Side-chain choices in a minibinder for bovine glycolipid transfer protein

Our target was glycolipid transfer protein from Bos taurus: ALLAEHLLRPLPADKQIETGPFLEAVSHLPPFFDCLGSPVFTPIKADISGNITKIKAVYDTNPTKFRTLQNILEVEKEMYGAEWPKVGATLALMWLKRGLRFIQVFLQSICDGERDENHPNLIRVNATKAYEMALKKYHGWIVQKIFQAALYAAPYKSDFLKALSKGQNVTEEECLEKVRLFLVNYTATIDVIYEMYTRMNAELNYKV

The starting design was a 63-residue minibinder: GLEAEFQRNLRILRRLAPPAIRANFKLVAGILRASFDALNDDERREYLRKMRDALEEFAREQQ

The two are predicted to dock like this:
């Protein structure tokens, strides 16, 4: 599957996530939204891509100074003072982690076999769970309307998995096993990023 | 009437919305139009109130 070719690194013992390798690995995720088969997901894809680009731009100014994600938060906290954390790469990563969490919960829900028993080939229940867990609290009414439309534009689960494994000669179960492999380091990495935001008091709750 | 208010709210949205919504405005307007058109008059009044509240929120974020 597309995801299995770009596994994230295992967390090191000190749980410090290197910025460069992280950005490279997650840069392959925005195409995930193309597997959903509808232009309704374009704004979400654009948001994730844009935040990756913003973090990359900051990182490129001094890769040594911004070597880890925690370095980014520490440096920007000193640099921006009272405007932090609603600035720079800190703000971009704040939103990126939520998008990454949406993908994580969605894929994990599918891998775990969660389904609407009355409509077992729909992925609406999985997308709804992911939205509620990762994004809904940060979205105002208009943005929530956009997501509601996206739920009805979502493909059948079988079509989504076929699209996700395009170019691979694999069964659905083989595709899901590759997704489960991807999710191991991916989930662990996202959890560390969330823990870092809490620890550094960098999390904001404003809505868009 | 209700249609005139909906059209006015869309014009305000185009001006006040965050960049991601503005960049995809035709798509967003279509989604909002379709959901609005599916409602009866009482539901449309509530829809427009929620829409106005969201627009006011966008305006506050631009201060």
């Amino acid at each position: 599957a597309l995801l299995a070719e770009h596994l994230l690194r295992p967390l090191p013992a000190d749980k410090q996530i290197e910025t460069g390798p992280f950005l490279e690995a997650v840069s392959h995720l925005p195409p995930f939204f193309d597997c959903l088969g509808s232009p309704v997901f374009t704004p979400i894809k654009a948001d994730i891509s844009g935040n990756i680009t913003k973090i990359k731009a900051v990182y490129d100014t001094n890769p040594t100074k911004f070597r880890t994600l925690q370095n980014i938060l520490e440096v920007e906290k000193e640099m921006y003072g009272a405007e932090w954390p609603k600035v720079g790469a800190t703000l971009a990563l704040m939103w990126l982690k939520r998008g990454l969490r949406f993908i994580q919960v969605f894929l994990q829900s599918i891998c775990d076999g969660e389904r609407d028993e009355n409509h077992p080939n729909l992925i609406r229940v999985n997308a709804t769970k992911a939205y509620e867990m990762a994004l809904k609290k940060y979205h105002g009414w208009i943005v929530q309307k956009i997501f509601q439309a996206a739920l009805y534009a979502a493909p059948y689960k079988s079509d989504f998995l076929k699209a996700l494994s395009k170019g691979q000669n694999v069964t659905e179960e083989e595709c899901l096993e590759k997704v489960r492999l991807f999710l191991v380091n991916y989930t662990a990495t996202i959890d560390v990023i969330y823990e870092m935001y809490t620890r550094m008091n960098a999390e904001l709750n404003y809505k868009v | 009437g209700l249609e005139a208010e909906f059209q006015r709210n869309l014009r305000i949205l185009r001006r006040l919305a965050p960049p991601a919504i503005r960049a995809n405005f035709k798509l967003v307007a279509g989604i909002l139009r379709a959901s609005f058109d599916a409602l009866n008059d009482d539901e449309r009044r509530e829809y427009l109130r929620k829409m106005r509240d969201a627009l006011e929120e966008f305006a506050r974020e631009q201060q």

The site lay mainly on two helical stretches of the target, around Pro43 and from Trp141 to Ala149, facing the binder's second and third helices. Every structure and binding effect here was computed, not measured. Each variant was built on the best design so far, which I'll call the template. Residues belong to the binder unless I assign them to the target.

We begin with p.Ala54Asn, in the third helix, where alanine rested against target Ile142. The change left predicted affinity about the same, and the template stayed. Asparagine reached target Gly140 through Ile142 and hydrogen-bonded to the backbone of target Trp141 and Ile142. Perhaps those bonds only repaid the cost of taking a polar group out of water.

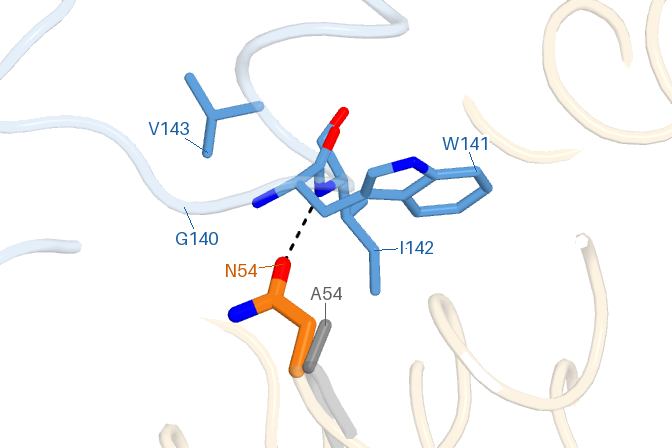
Here is p.Ala54Asn, with the old side chain gray, the new one orange, and target Gly140 through Val143 blue. Here and below, any dashes link polar atoms that lie close in one sampled model; the text counts only contacts that most of the models share.

Next came p.Asn24Tyr, p.Ile31Gln and p.Tyr47Ile. Asn24 had touched target Pro43, Ile31 target Ile146 and Ala149, and Tyr47 target Trp141. Predicted binding worsened greatly. The binder could not be placed reliably, so lost nonpolar packing is only a guess, and no single mutation takes the blame.

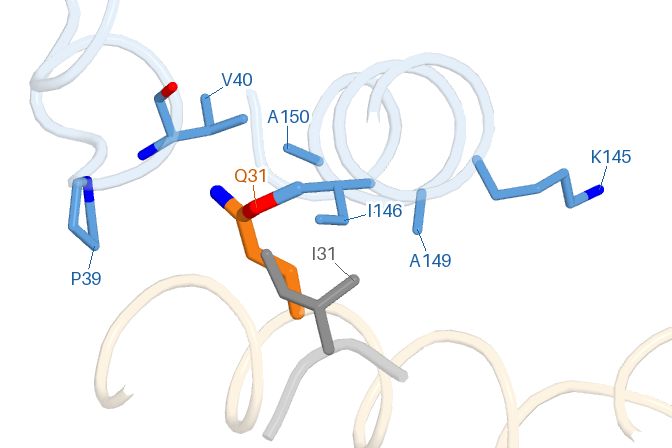
This is p.Ile31Gln, with target Val40, Ile146 and Ala149.

In the second helix, p.Val28Lys replaced a valine lying against target Ile146. Set against the template, this variant was predicted to be a roughly equivalent binder and was not kept. Lysine maintained the contact, probably through its hydrocarbon stem, while other contacts came and went.

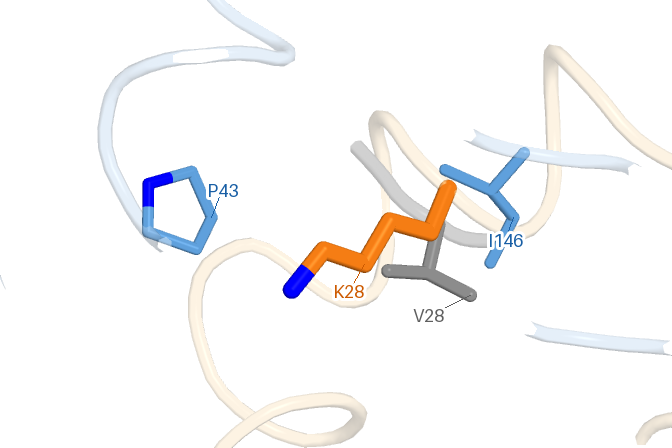
We see p.Val28Lys beside target Pro43 and Ile146.

Then p.Leu13Glu, p.Leu32Glu and p.Leu55Ala changed a leucine in each helix. Leu32 had met target Lys145, and the other two grazed target Ile142. Carrying these, the binder was expected to attach far less firmly. No dependable arrangement of the complex emerged; adding charges and removing nonpolar bulk may have disturbed the interface or the binder's own core.

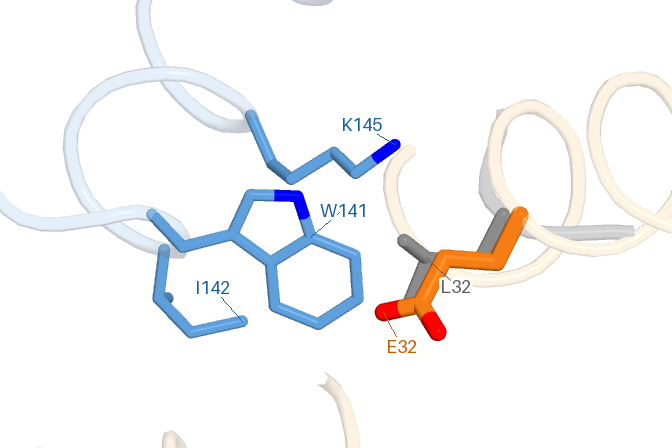
For p.Leu32Glu, the old binder is laid onto the new pose near target Trp141, Ile142 and Lys145.

With p.Asn24Trp, we return to the asparagine beside target Pro43. This change decreased predicted affinity. Tryptophan spread across target Thr42, Pro43 and Ala46, while Glu61 lost its salt bridge to target Lys86. The bulky ring may have shifted the binder unfavorably despite touching more of the target.

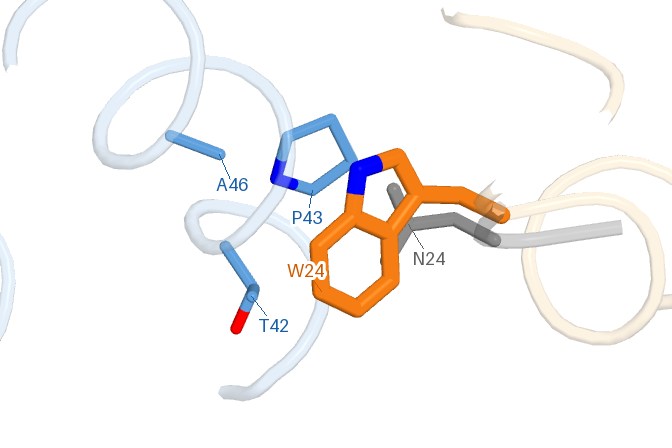
Here p.Asn24Trp appears with target Thr42, Pro43 and Ala46.

Another variant paired p.Ser35Gln with p.Ala54Asn. Ser35, in the second helix, had no lasting target contact, and Ala54 touched target Ile142. Modelled binding improved, and this became the template. Gln35 lay against target Lys145 and hydrogen-bonded to its backbone, while Asn54 made the same backbone bonds as before. Since Asn54 alone had been neutral, the gain probably came from glutamine's longer reach or from the two anchors together.

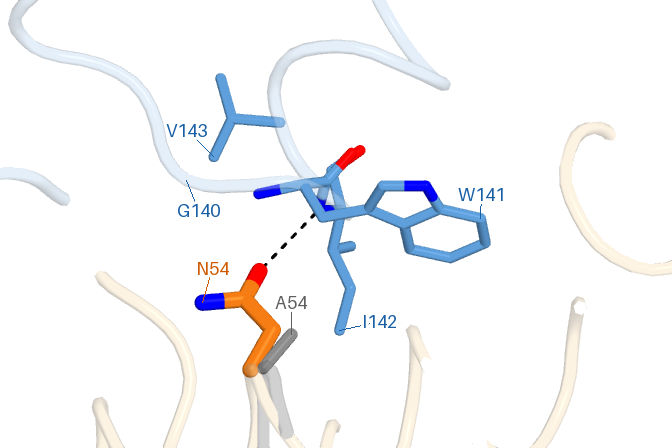
This view shows p.Ala54Asn with target Gly140 through Val143.

In the first helix, p.Leu13Tyr replaced a leucine now resting on target Ile142. The variant was a stronger predicted binder than the template and replaced it. Tyrosine kept that partner, Leu32 joined it there, and Ala20 reached target Ala46, though contacts with target Val40 and Ala149 were lost. An aromatic ring may cover target Ile142 better.

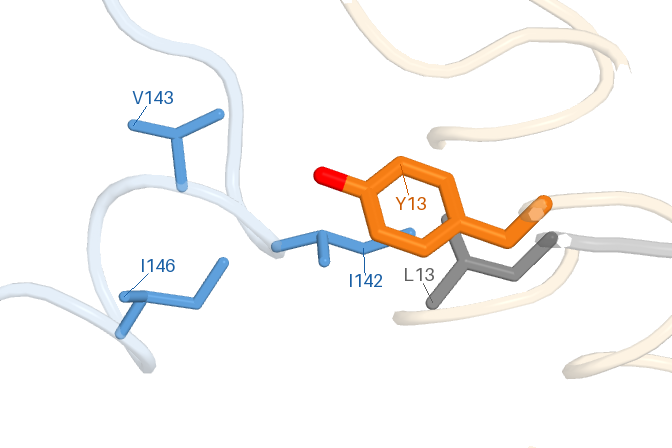
We see p.Leu13Tyr near target Ile142, Val143 and Ile146.

Now consider p.Lys50Gly with p.Glu61Gln, both in the third helix. Lys50 lay against target Trp141, and Glu61 only brushed target Lys86 and Lys207. With both mutations, the binder was expected to attach about as firmly, so the template stayed. Gly50 hardly reached target Trp141, and Gln61 grazed target Lys207, suggesting that Lys50's packing was dispensable.

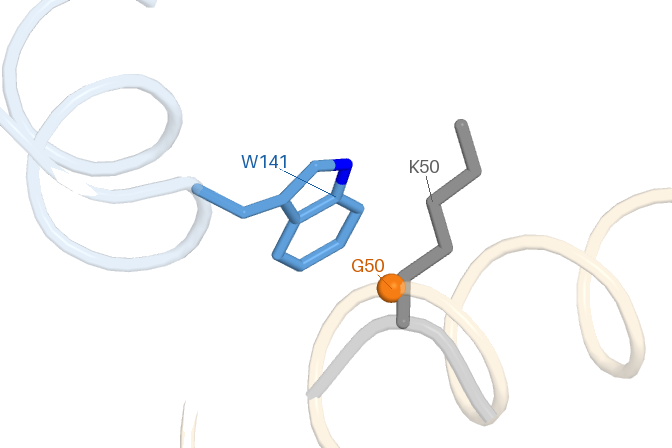
Here is p.Lys50Gly beside target Trp141.

On its own, p.Glu61Gln removed the charge from that lightly engaged glutamate. It did not appreciably alter computed affinity and was set aside. Glutamine skimmed target Tyr206 and Lys207, so the charge apparently mattered little.

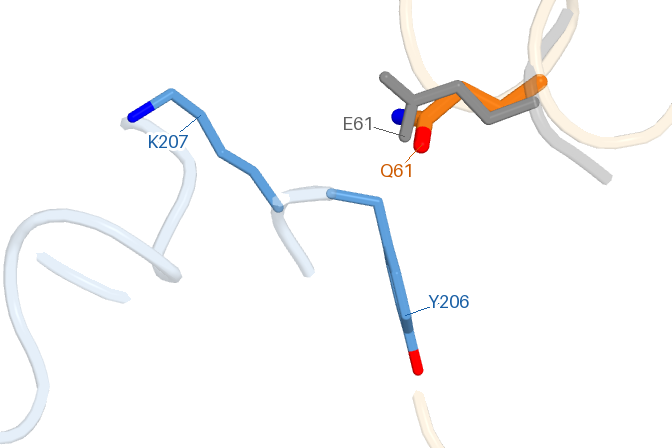
This is p.Glu61Gln with target Tyr206 and Lys207.

The pair p.Gln35Asn and p.Leu55Trp altered the glutamine bonded to target Lys145 and a leucine touching target Ile142. Predicted binding worsened. Asn35 lost the backbone bond, and Trp55 found no stable target partner. Asparagine was plausibly too short, or tryptophan too large, but this variant cannot separate the two.

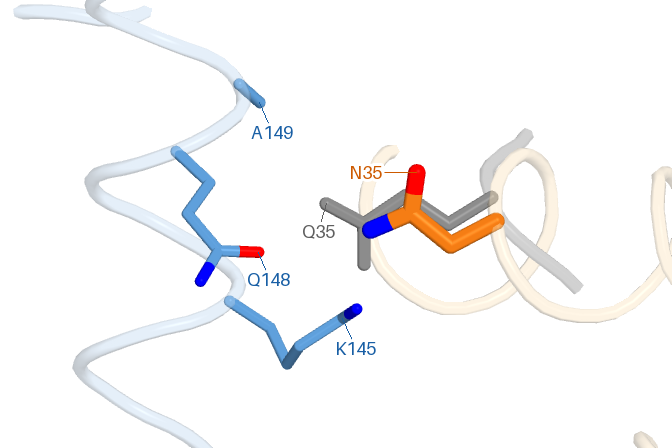
Here p.Gln35Asn appears with target Lys145, Gln148 and Ala149.

Next were p.Tyr13Phe, p.Phe25Tyr and p.Glu61Gln. Tyr13 touched target Ile142, Phe25 had no consistent target contact, and Glu61 brushed target Lys86 and Lys207. The variant was modelled as about equivalent to the template, which stayed. Phe13 met target Ile142 and Ile146, Tyr25 remained unengaged, and Gln61 hydrogen-bonded to the backbone of target Lys207. Tyr13's hydroxyl therefore seemed unnecessary.

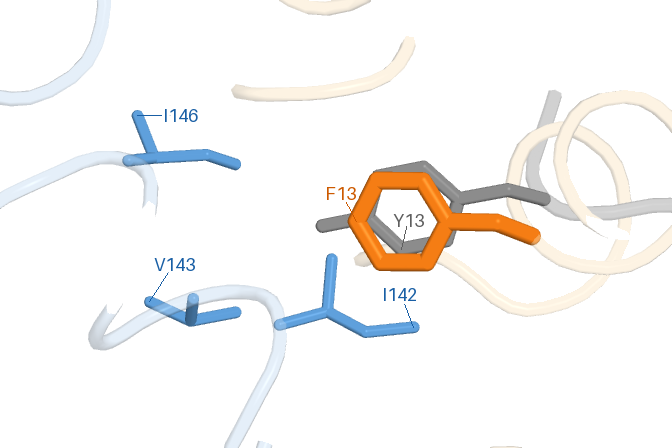
We see p.Tyr13Phe with target Ile142, Val143 and Ile146.

Another combination was p.Arg33Gln, p.Phe58Leu and p.Glu61Gln. Arg33, in the second helix, lacked a regular target partner; Phe58, in the third, touched target Val208; and Glu61 still grazed the two target lysines. So changed, the binder was expected to attach more firmly, and it became the template. Gln33 stayed unengaged, Leu58 kept target Val208, and Gln61 bonded to the backbone of target Lys207. That bond had appeared before without a gain, so the contacts don't single out a cause.

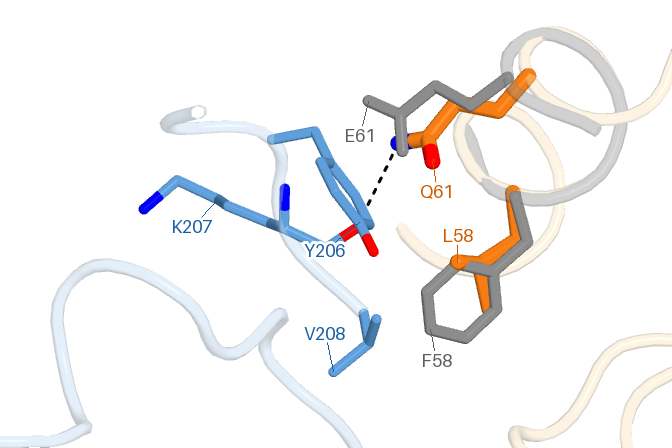
Here are p.Phe58Leu and p.Glu61Gln beside target Tyr206, Lys207 and Val208.

Along the second helix came p.Asn24Thr, p.Leu27Ile and p.Val28Ile. Asn24 skimmed target Thr42, Pro43 and Ala46, Leu27 touched target Pro43, and Val28 met target Ile146. Predicted affinity was essentially unchanged, and the template stayed. All three new residues touched target Pro43, but Ile21 lost target Ile146 and Met51 lost target Trp141. Gains and losses may have cancelled.

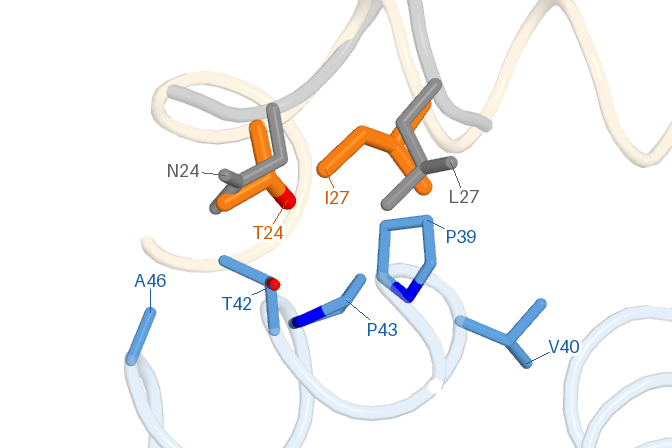
This view shows p.Leu27Ile and p.Asn24Thr with target Pro39, Thr42 and Pro43.

Then came p.Tyr13Phe, p.Asn54Asp and p.Leu58Met. Tyr13 touched target Ile142, Asn54 bonded to the backbone of target Trp141 and Ile142, and Leu58 met target Val208. Computed binding held, with no change of template. Phe13 added target Val143 and Ile146, Asp54 preserved the bonds, and Met58 scarcely reached target Val208. Similar shapes probably did similar jobs.

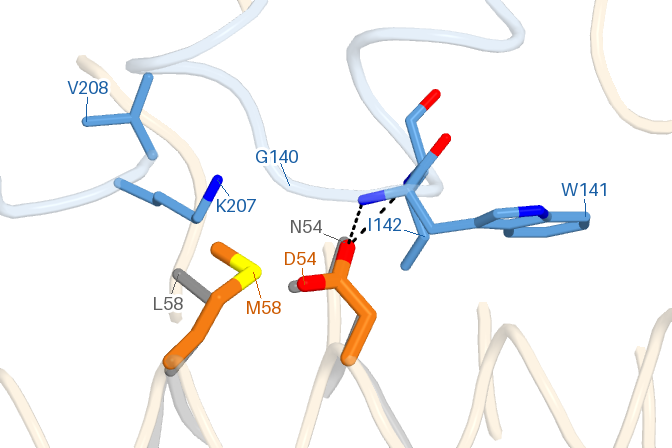
We see p.Asn54Asp and p.Leu58Met with target Trp141, Ile142 and Val208.

Taken alone, p.Asn54Asp put a charge on that backbone-bonding position. This variant was predicted to bind about as well as the template and was not kept. Aspartate retained asparagine's contacts, although Gln61 lost its bond to target Lys207. Both side chains offer an oxygen to backbone NH groups, which likely explains the tolerance.

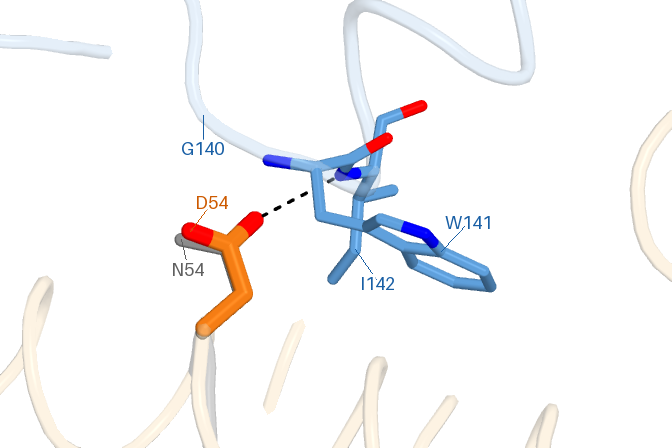
Here is p.Asn54Asp beside target Gly140, Trp141 and Ile142.

Now take p.Lys50Trp, p.Asn54Phe and p.Gln61Gly. Lys50 rested on target Trp141, while Asn54 and Gln61 made their bonds to the target backbone. Carrying these mutations, the binder was expected to attach much less firmly. Trp50 and Phe54 kept their predecessors' neighbors, but the bonds from positions 54 and 61 vanished. Since the bond at 61 had been lost harmlessly before, I suspect the phenylalanine, though it was never tested alone.

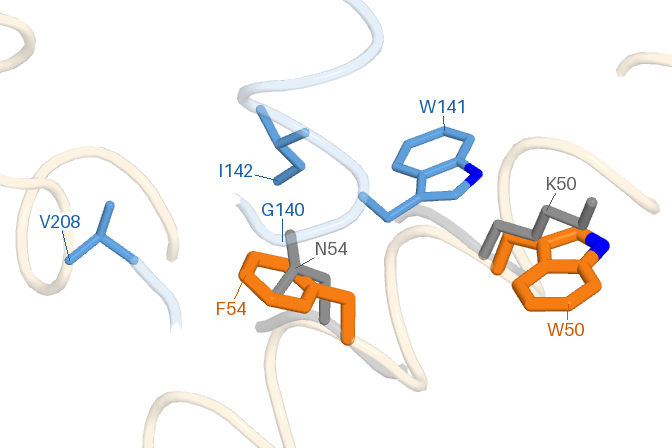
This view shows p.Asn54Phe and p.Lys50Trp with target Gly140, Trp141 and Ile142.

The best design overall carried p.Leu13Tyr, p.Arg33Gln, p.Ser35Gln, p.Ala54Asn, p.Phe58Leu and p.Glu61Gln. It was predicted to bind far better than the start, with a confidently modelled interface.

Here is its sequence: GLEAEFQRNLRIYRRLAPPAIRANFKLVAGILQAQFDALNDDERREYLRKMRDNLEELARQQQ

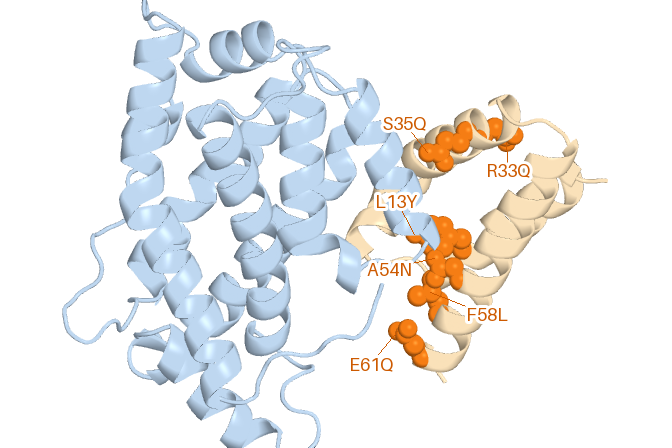
The whole complex shows the target in pale blue and the binder in pale orange, with side chains that differ from the start as orange spheres.

So what does this target want? The predictions favored nonpolar cover over target Trp141, Ile142 and Ile146, supplied by an aromatic ring at position 13 alongside Ile21, Val28, Leu32, Tyr47, Met51 and Leu55. Around that patch, they favored polar groups reaching the target backbone: glutamine at 35 together with asparagine or aspartate at 54. Leu58 and Gln61 suited the target's tail, though their gain came only jointly with Gln33.

The predictions disfavored tryptophan at 24, and also combinations that stripped away nonpolar side chains, shortened 35 while enlarging 55, or put a ring at 54. Touching more of the target was not, by itself, enough to improve predicted binding.